# Designing a nanobody against ParE

The target was the plasmid stabilization system protein ParE from Sphingomonas.

Target sequence: MPRLIWSPAALDDLDAIDAYFLEHDVPASNVFRALDRVAHRLLDYPRLGRALSEPFRVMGVRGTDYILIYRLRDEGVEIVRIRHGREDWLGQVEAEL

Starting nanobody, numbered sequentially along the chain: EVQLVESGGGLVQPGGSLTLSCAASGFSLRTAGMAWYRQAPGKKRELVAGINILGIAEYMDSVKGRFTISRDNAKNSVYLQMNSLRAEDTAVYYCAAGDPNTVSRPDELHYWGQGTLVTVSS

A model of the two together, with the target as the first chain:
């Protein structure tokens, strides 16, 4: 059965997003619901996102300014990072990966 | 050593409210999906409510609108707010932790607490 995996870096990104919305007194529930929906959709359709640099793919989180950076694993899909769409994430991802 | 410790159970009248707490130690709650299960005498343990690492909650049908699960990663704790309690809610309530994404399947839950008794009676 395919699994949805969250890397340690993605967990840190989730913490940062939650802290951002808490600090600005804005509900984050719509963002997290969208993240959950898109991440599970990638489990059903692993190649739905755009290919970036092997083995990484990118998928926008509909209804938000966030993107998921992920890769295919033997056991399923691993969410590697969650980045804000207006950042220079392409250069940052290639340098980090 | 991973531990889950429930508290907040007790005797309450029908229509009353209780808040159950589950304190986790030995791991960071941010890495786990969390659930409340309950077991009444002579019955199978059943899912009451679950919440994944994204804060997405699910509930059994009979408690929807009455119970609310929540998590506080900073306090490493999970809560179950129970309102409009009924006699059929009488059970031992268990906190459980496991898969970060899916909490509705018992085989995905790796750690279980000792349970706290909730009795709804006149």
């Amino acid at each position: 059965m395919p699994r949805l995996i969250w890397s340690p870096a993605a967990l840190d990104d989730l913490d940062a997003i939650d802290a951002y919305f808490l600090e600005h007194d804005v509900p984050a529930s719509n963002v997290f619901r969208a993240l959950d929906r898109v991440a599970h959709r990638l489990l059903d359709y692993p190649r739905l996102g755009r290919a970036l640099s092997e083995p990484f793919r990118v998928m926008g989180v509909r209804g938000t300014d966030y993107i998921l950076i992920y890769r295919l694993r033997d056991e399923g899909v691993e969410i590697v990072r969650i980045r804000h769409g207006r950042e220079d994430w392409l250069g940052q991802v290639e340098a980090e990966l | 050593e991973v531990q889950l410790v429930e508290s907040g159970g007790g005797l309450v009248q029908p229509g009353g409210s209780l808040t159950l707490s589950c304190a986790a130690s030995g791991f960071s709650l941010r890495t786990a999906g969390m659930a409340w299960y309950r077991q009444a005498p002579g019955k199978k343990r059943e899912l009451v409510a679950g919440i994944n690492i994204l804060g997405i909650a699910e509930y059994m049908d009979s408690v929807k609108g009455r119970f609310t699960i929540s998590r506080d990663n900073a306090k490493n704790s999970v809560y179950l707010q129970m309102n409009s309690l009924r006699a059929e809610d009488t059970a031992v309530y268990y906190c459980a932790a496991g898969d970060p994404n899916t909490v509705s399947r018992p085989d995905e839950l790796h750690y279980w607490g000792q349970g706290t008794l909730v009795t709804v009676s006149s």

All structures and effects on binding here were computed, not measured, and may be mistaken.

Step 1. The nanobody received Ile53Val in CDR2 and Asn101His and Arg105Tyr in CDR3. Ile53 had rested on the target's Trp6, Asn101 had hydrogen-bonded to that tryptophan and to ParE's Leu4 backbone, and Arg105 had grazed ParE's Met1. Predicted binding was greatly reduced. The variant could not be placed reliably on the target, and the loss could not be traced to any one substitution.

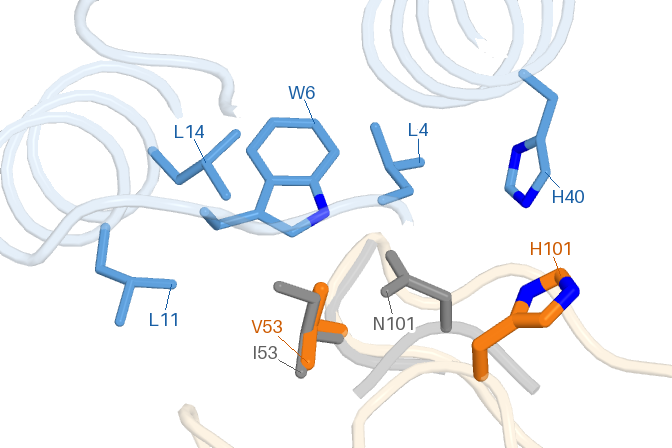
Asn101His and Ile53Val overlaid on the earlier pose, with old side chains gray, new ones orange and target residues, including Leu4 and Trp6, blue. Here and below, any dashes link polar atoms that lie close in one sampled model; the text goes by what most predictions agree on, which may be fewer bonds.

Step 2. Again from the starting design, Asn101Leu replaced the hydrogen-bond partner of ParE's Leu4 and Trp6, and Arg105Tyr replaced the arginine near its Met1. The variant was predicted to bind far worse. No dependable pose emerged. A leucine side chain cannot form hydrogen bonds, which may have mattered, but Arg105Tyr was common to both steps and was also a suspect.

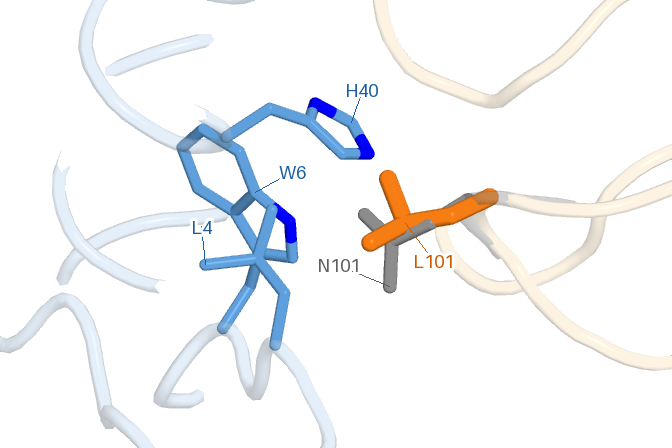
Asn101Leu overlaid on the earlier pose, beside the target's Leu4, Trp6 and His40.

Step 3. Thr31Arg changed a CDR1 residue that had only brushed the target's Leu11, and Glu108Phe changed a CDR3 residue with no lasting contact. Predicted binding improved, making this the best design so far. Arg31 lay against Leu11 and formed salt bridges with Asp12 and Asp15 on the same ParE helix, while Phe108 leaned on ParE's Arg3. In exchange, the nanobody's Arg30 lost its bridge to Asp12, and its Asn101 lost both original hydrogen bonds. A second positive charge probably suited the acidic helix, although either substitution could have supplied the gain.

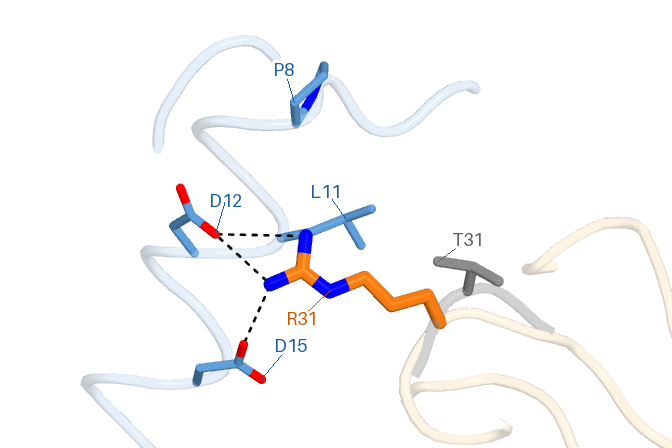
Thr31Arg with the target's Pro8, Leu11, Asp12 and Asp15.

Step 4. Glu58Tyr, Gly98Thr and Asn101Gly were added to that design. The first two positions had no regular partners, while Asn101 by now touched ParE's Leu4 and hydrogen-bonded to its His40. Predicted affinity was much lower. Gly101 only skimmed the target's Ile5 and Trp6, Tyr58 hardly reached its Asp36, and Thr98 found no partner. The nanobody's Asp99 also lost a salt bridge to ParE's Arg3. Removing the side chain at 101 may have loosened CDR3, though that change was not tested alone.

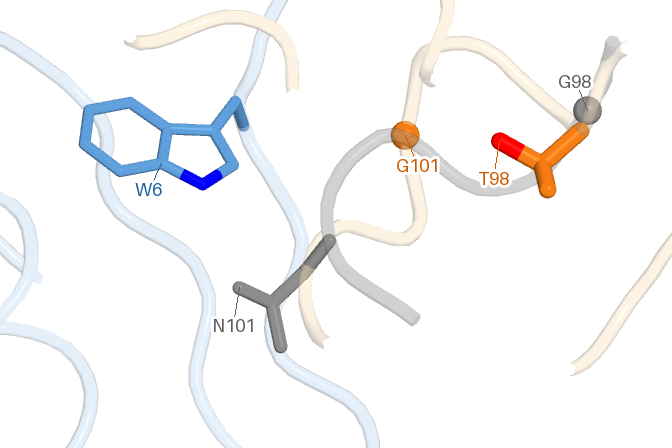
Asn101Gly and Gly98Thr near the target's Trp6, with the old binder overlaid on the new pose.

Step 5. Arg30Lys came with Thr102Asp and Ser104Thr. Arg30 had bridged the target's Asp15 and Asp18, whereas the two CDR3 residues had no persistent contacts. The result was a poorer predicted binder. Lys30 held Asp15 but not Asp18, and neither CDR3 replacement engaged ParE. The missing salt bridge was a plausible cause.

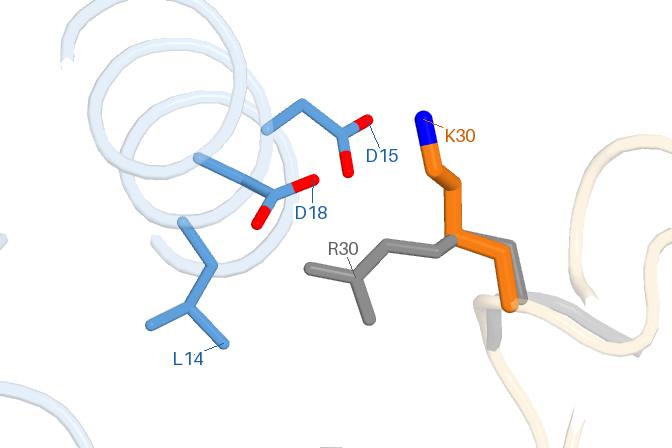
Arg30Lys with the target's Leu14, Asp15 and Asp18.

Step 6. Arg30Lys was then made alone, again replacing the link to ParE's Asp15 and Asp18. This variant was predicted to bind more weakly than the best design so far. Lysine once more reached only Asp15. Positive charge alone seemed insufficient, probably because arginine's broad guanidinium group can span two carboxylates more easily than lysine's single amine.

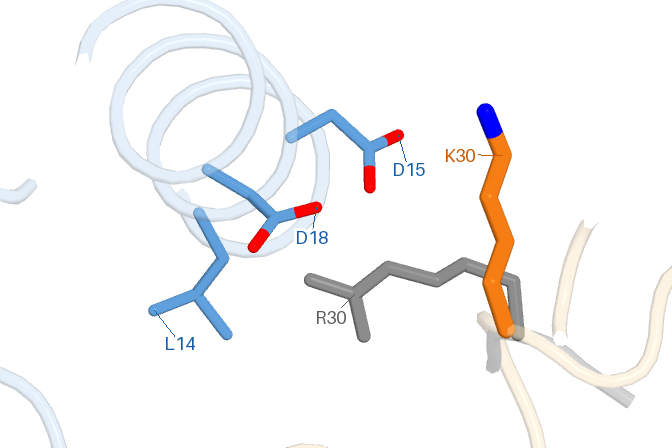
Arg30Lys beside Leu14, Asp15 and Asp18 of ParE.

Step 7. Asn101Leu, by itself, replaced the residue touching the target's Leu4 and His40. Predicted binding was sharply reduced. The pose shifted, with Leu101 settling against ParE's Trp6, Leu14 and Asp36. The nanobody's Arg31 and Leu54 picked up contacts with the target's Pro8 and Asp18, respectively, but Arg31 lost both salt bridges. The target's Asp36 lost its hydrogen bond from the nanobody's Asn52 and ended up near the like-charged Asp99 of CDR3. Accommodating the leucine apparently came at the expense of polar contacts across the interface.

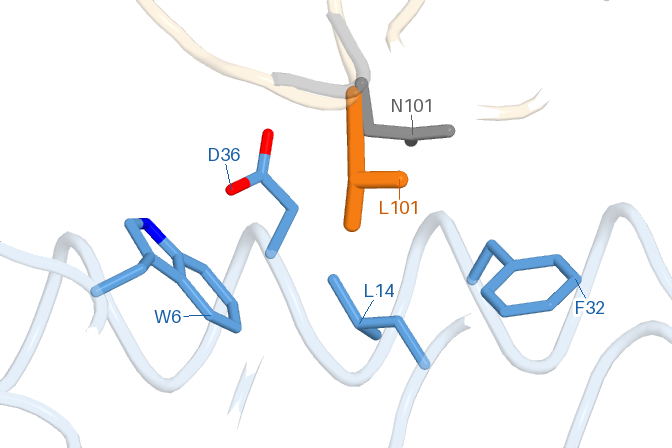
Asn101Leu among the target's Trp6, Leu14, Phe32 and Asp36, with the old binder overlaid on the new pose.

Step 8. Arg30Asn put a short, neutral side chain in place of the arginine spanning ParE's Asp15 and Asp18. The variant was a far poorer predicted binder. Asn30 managed just a hydrogen bond to Asp15. Set beside the smaller loss with lysine, this suggested that both charge and reach counted here.

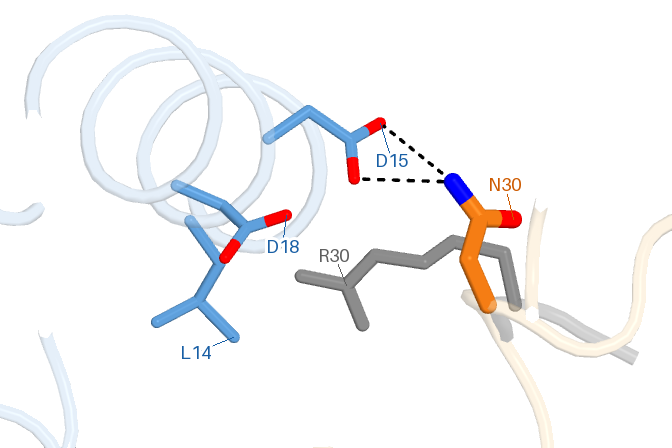
Arg30Asn with the target's Leu14, Asp15 and Asp18.

Step 9. CDR3 received Asp99Lys, Asn101Ser and Phe108Asn. Asp99 had paired with the target's Arg3, Phe108 had rested against the same arginine, and Asn101 had contacted ParE's Leu4 and His40. Predicted affinity came out far lower. The pose was too uncertain for contacts to be read. Changing both partners of Arg3 while shortening residue 101 may have left the loop with little grip.

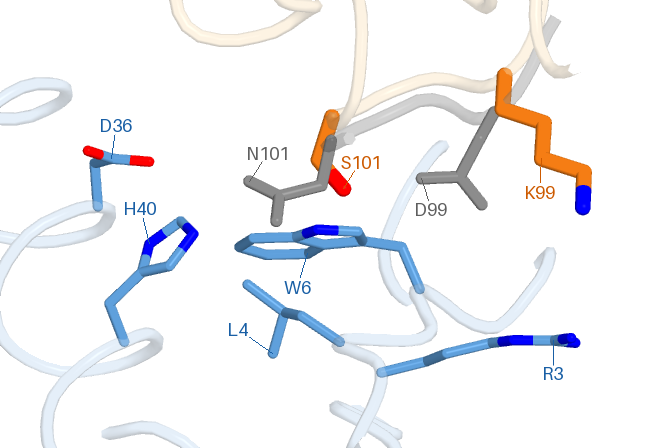
Asn101Ser and Asp99Lys with the target's Arg3, Leu4, Trp6, Asp36 and His40.

Step 10. Arg30Lys was paired with Asn52His, altering the salt bridges to ParE's Asp15 and Asp18 and the CDR2 hydrogen bond to its Asp36. The pair was predicted to bind much more weakly. No reliable complex was found. Because Arg30Lys alone had cost less, the bulkier histidine probably added harm, perhaps by fitting poorly beside Asp36.

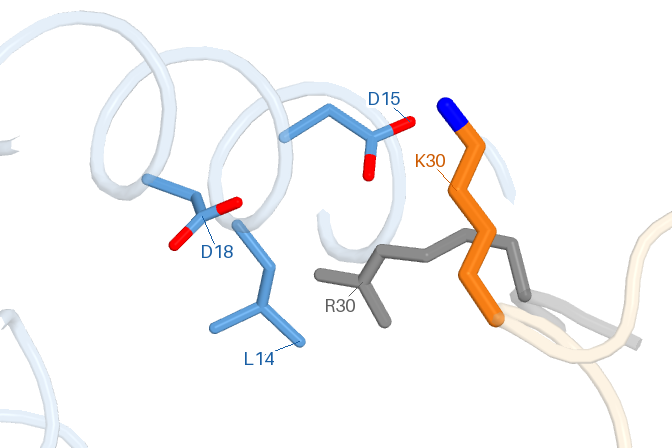
Arg30Lys near ParE's Leu14, Asp15 and Asp18.

Step 11. Ile56Leu reshaped a CDR2 side chain lying against the target's Arg33 and Asp36, and Asp99Gly replaced the acid paired with its Arg3. Predicted binding was heavily reduced. The nanobody had no well-defined placement. The lost charge, a more flexible CDR3 or the different branching at 56 could each have contributed.

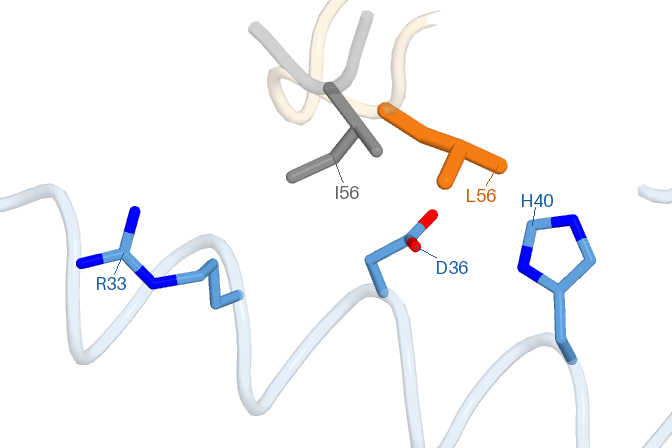
Ile56Leu with the target's Arg33, Asp36 and His40.

Step 12. Asp99Lys, Pro100Asp and Asn101His rewrote three consecutive CDR3 residues. On ParE, these had respectively bridged to Arg3, grazed Trp6, and contacted Leu4 and His40. The variant was predicted to bind more tightly, and all three substitutions were carried forward. Lys99 had no stable partner, but Asp100 took over the salt bridge to Arg3. His101 nestled against the target's Leu4 and Trp6, made a backbone-to-backbone hydrogen bond with Leu4, and hydrogen-bonded to its Trp6 and Asp36. Elsewhere, the nanobody's Arg31 traded ParE's Asp12 for Leu14 and Asp18, and its Leu54 lost touch with ParE's Phe32. A ring that can both pack and hydrogen-bond plausibly suited this partly polar site. Yet His101 had also been present in step 1, so its value may have depended on the accompanying residues.

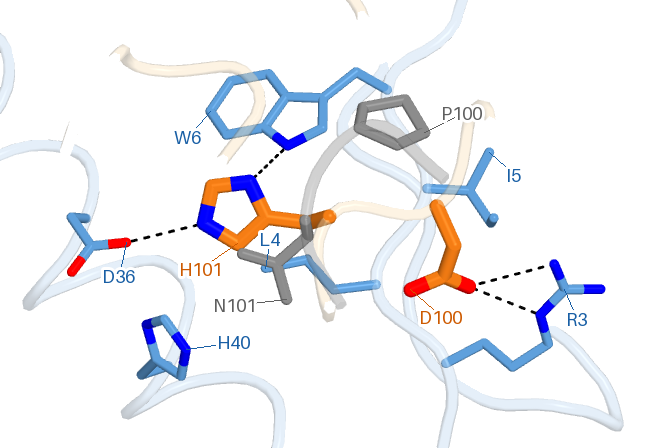
Asn101His and Pro100Asp with the target's Arg3, Leu4, Ile5, Trp6, Asp36 and His40.

Step 13. Thr102Asp added a negative charge at a CDR3 position with no consistent target contact. Predicted affinity was lower. Asp102 did not engage ParE either, so the contacts left the loss unexplained.

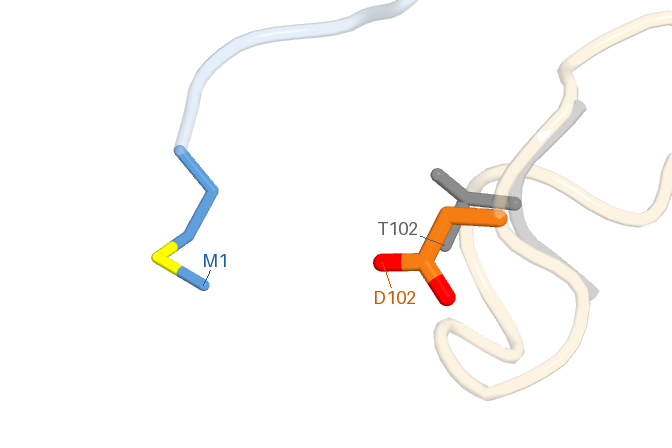
Thr102Asp with the target's Met1.

Step 14. Leu29Val trimmed a CDR1 residue that had no lasting contact with ParE. This gave a better predicted binder, which became the best design so far. Val29 also stayed out of the interface, but nearby Arg31 regained the target's Asp12 while releasing its Leu14 and Asp18. The benefit was probably indirect, perhaps through a change in how CDR1 sat.

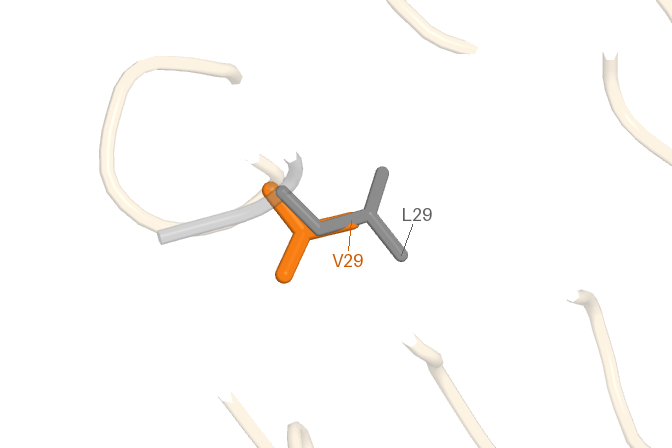
Leu29Val, with no target residue close enough to be drawn.

Step 15. Ile53Val, Ala57Thr and Asp107Glu came together. Ile53 had leaned on the target's Trp6, Ala57 had no regular partner, and Asp107 had brushed ParE's Arg3. The combination was predicted to bind worse. Val53 still touched Trp6 and also met the target's Leu11, while Thr57 and Glu107 made no sustained contacts. These small differences offered no clear explanation.

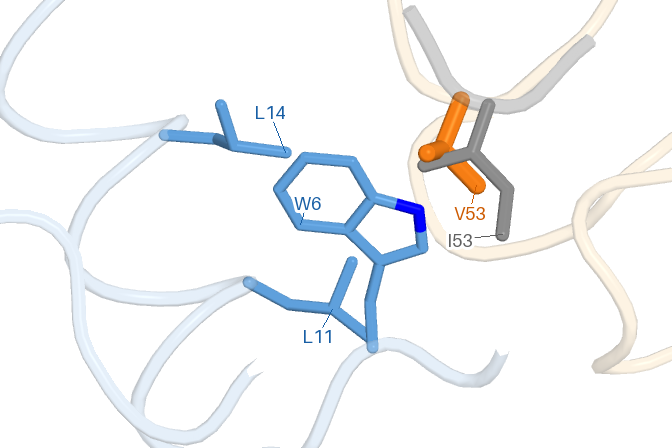
Ile53Val with the target's Trp6, Leu11 and Leu14.

Step 16. Ile56Asp replaced the side chain against ParE's Arg33 and Asp36, and His101Tyr replaced the residue bonded to its Leu4, Trp6 and Asp36. Predicted binding was greatly reduced. No trustworthy pose remained. Asp56 may have been repelled by the target's Asp36, and tyrosine may have been too large for the histidine's place, but the two effects could not be separated.

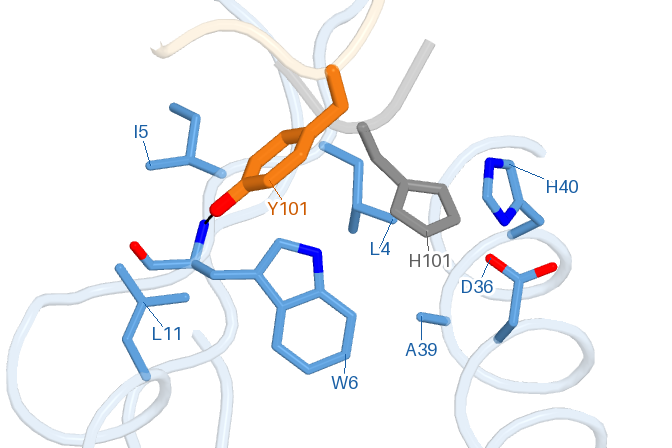
His101Tyr among target residues including Leu4, Trp6, Asp36 and His40.

Step 17. Arg30Trp and Phe108Arg changed, respectively, the partner of the target's Asp15 and Asp18 and the ring resting on its Met1 and Arg3. The result was a much poorer predicted binder. Its position on ParE was uncertain. Charge was a likely factor at both sites, since tryptophan cannot form salt bridges and Arg108 would bring a positive charge toward the target's Arg3.

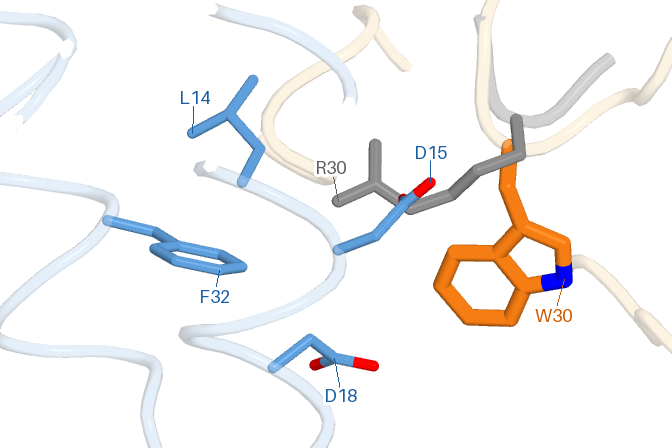
Arg30Trp with the target's Leu14, Asp15, Asp18 and Phe32.

Step 18. Ile56Arg was combined with Asp100Gln. Ile56 had lain against ParE's Arg33 and Asp36, while Asp100 had touched its Ile5 and bridged to its Arg3. Predicted affinity was far lower. Arg56 gained a salt bridge to Asp36, but Gln100 scarcely reached Arg3, and the nanobody's His101 lost its backbone bond to the target's Leu4 along with its hold on Trp6. Asp100 may have been anchoring CDR3 to this strand, though Arg56 could also have disturbed the fit.

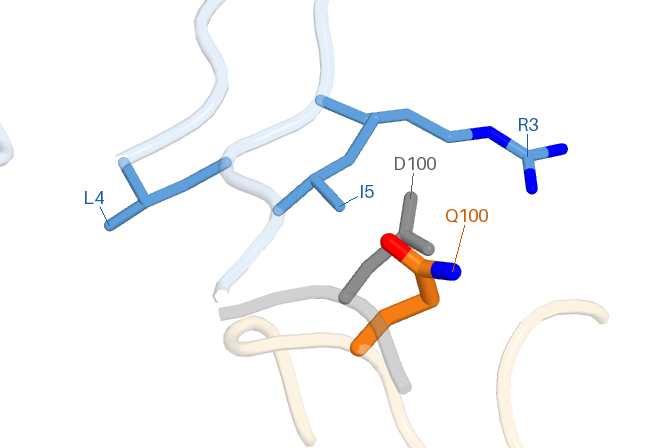
Asp100Gln with the target's Arg3, Leu4 and Ile5.

The best design overall came from step 14 and was predicted to bind far better than the starting nanobody, with a confidently modelled interface. It carried Leu29Val, Thr31Arg, Asp99Lys, Pro100Asp, Asn101His and Glu108Phe.

Final sequence: EVQLVESGGGLVQPGGSLTLSCAASGFSVRRAGMAWYRQAPGKKRELVAGINILGIAEYMDSVKGRFTISRDNAKNSVYLQMNSLRAEDTAVYYCAAGKDHTVSRPDFLHYWGQGTLVTVSS

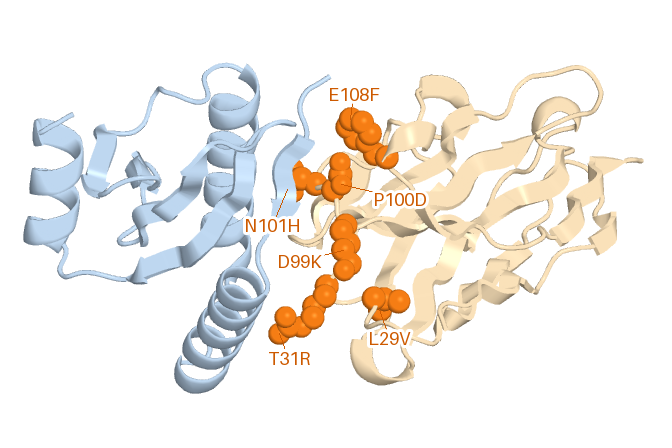
The final complex, with ParE pale blue, the nanobody pale orange and the side chains that differ from the start as orange spheres.

The predictions favored a binder that met ParE in three places. At the acidic helix bearing Asp12, Asp15 and Asp18, they favored arginines at nanobody positions 30 and 31, with valine just outside the interface at 29. Lysine and asparagine were both poorer at 30, as was a variant carrying tryptophan.

Along the target's strand from Arg3 to Trp6, they favored a CDR3 with an acid to pair with Arg3, a compact ring able to hydrogen-bond, and an aromatic side chain against ParE's N-terminus. Asp100, His101 and Phe108 filled those roles, although each arrived alongside other substitutions. Leucine at 101 and aspartate at 102 each reduced predicted binding on their own, and every variant that removed Arg3's acidic partner without supplying another was predicted to bind far worse.

In CDR2, the predictions favored keeping Asn52 as a small polar partner for the target's Asp36, and the hydrophobic Ile53, Leu54 and Ile56 against the surface formed by ParE's Trp6, Leu14, Arg33, Leu35 and Asp36. That evidence was less direct, because Leu54 was never varied and the others changed only in combinations. Still, the predictions argued against a charge of either sign at 56, and against gaining one new contact at the cost of the hydrogen bonds and salt bridges around it.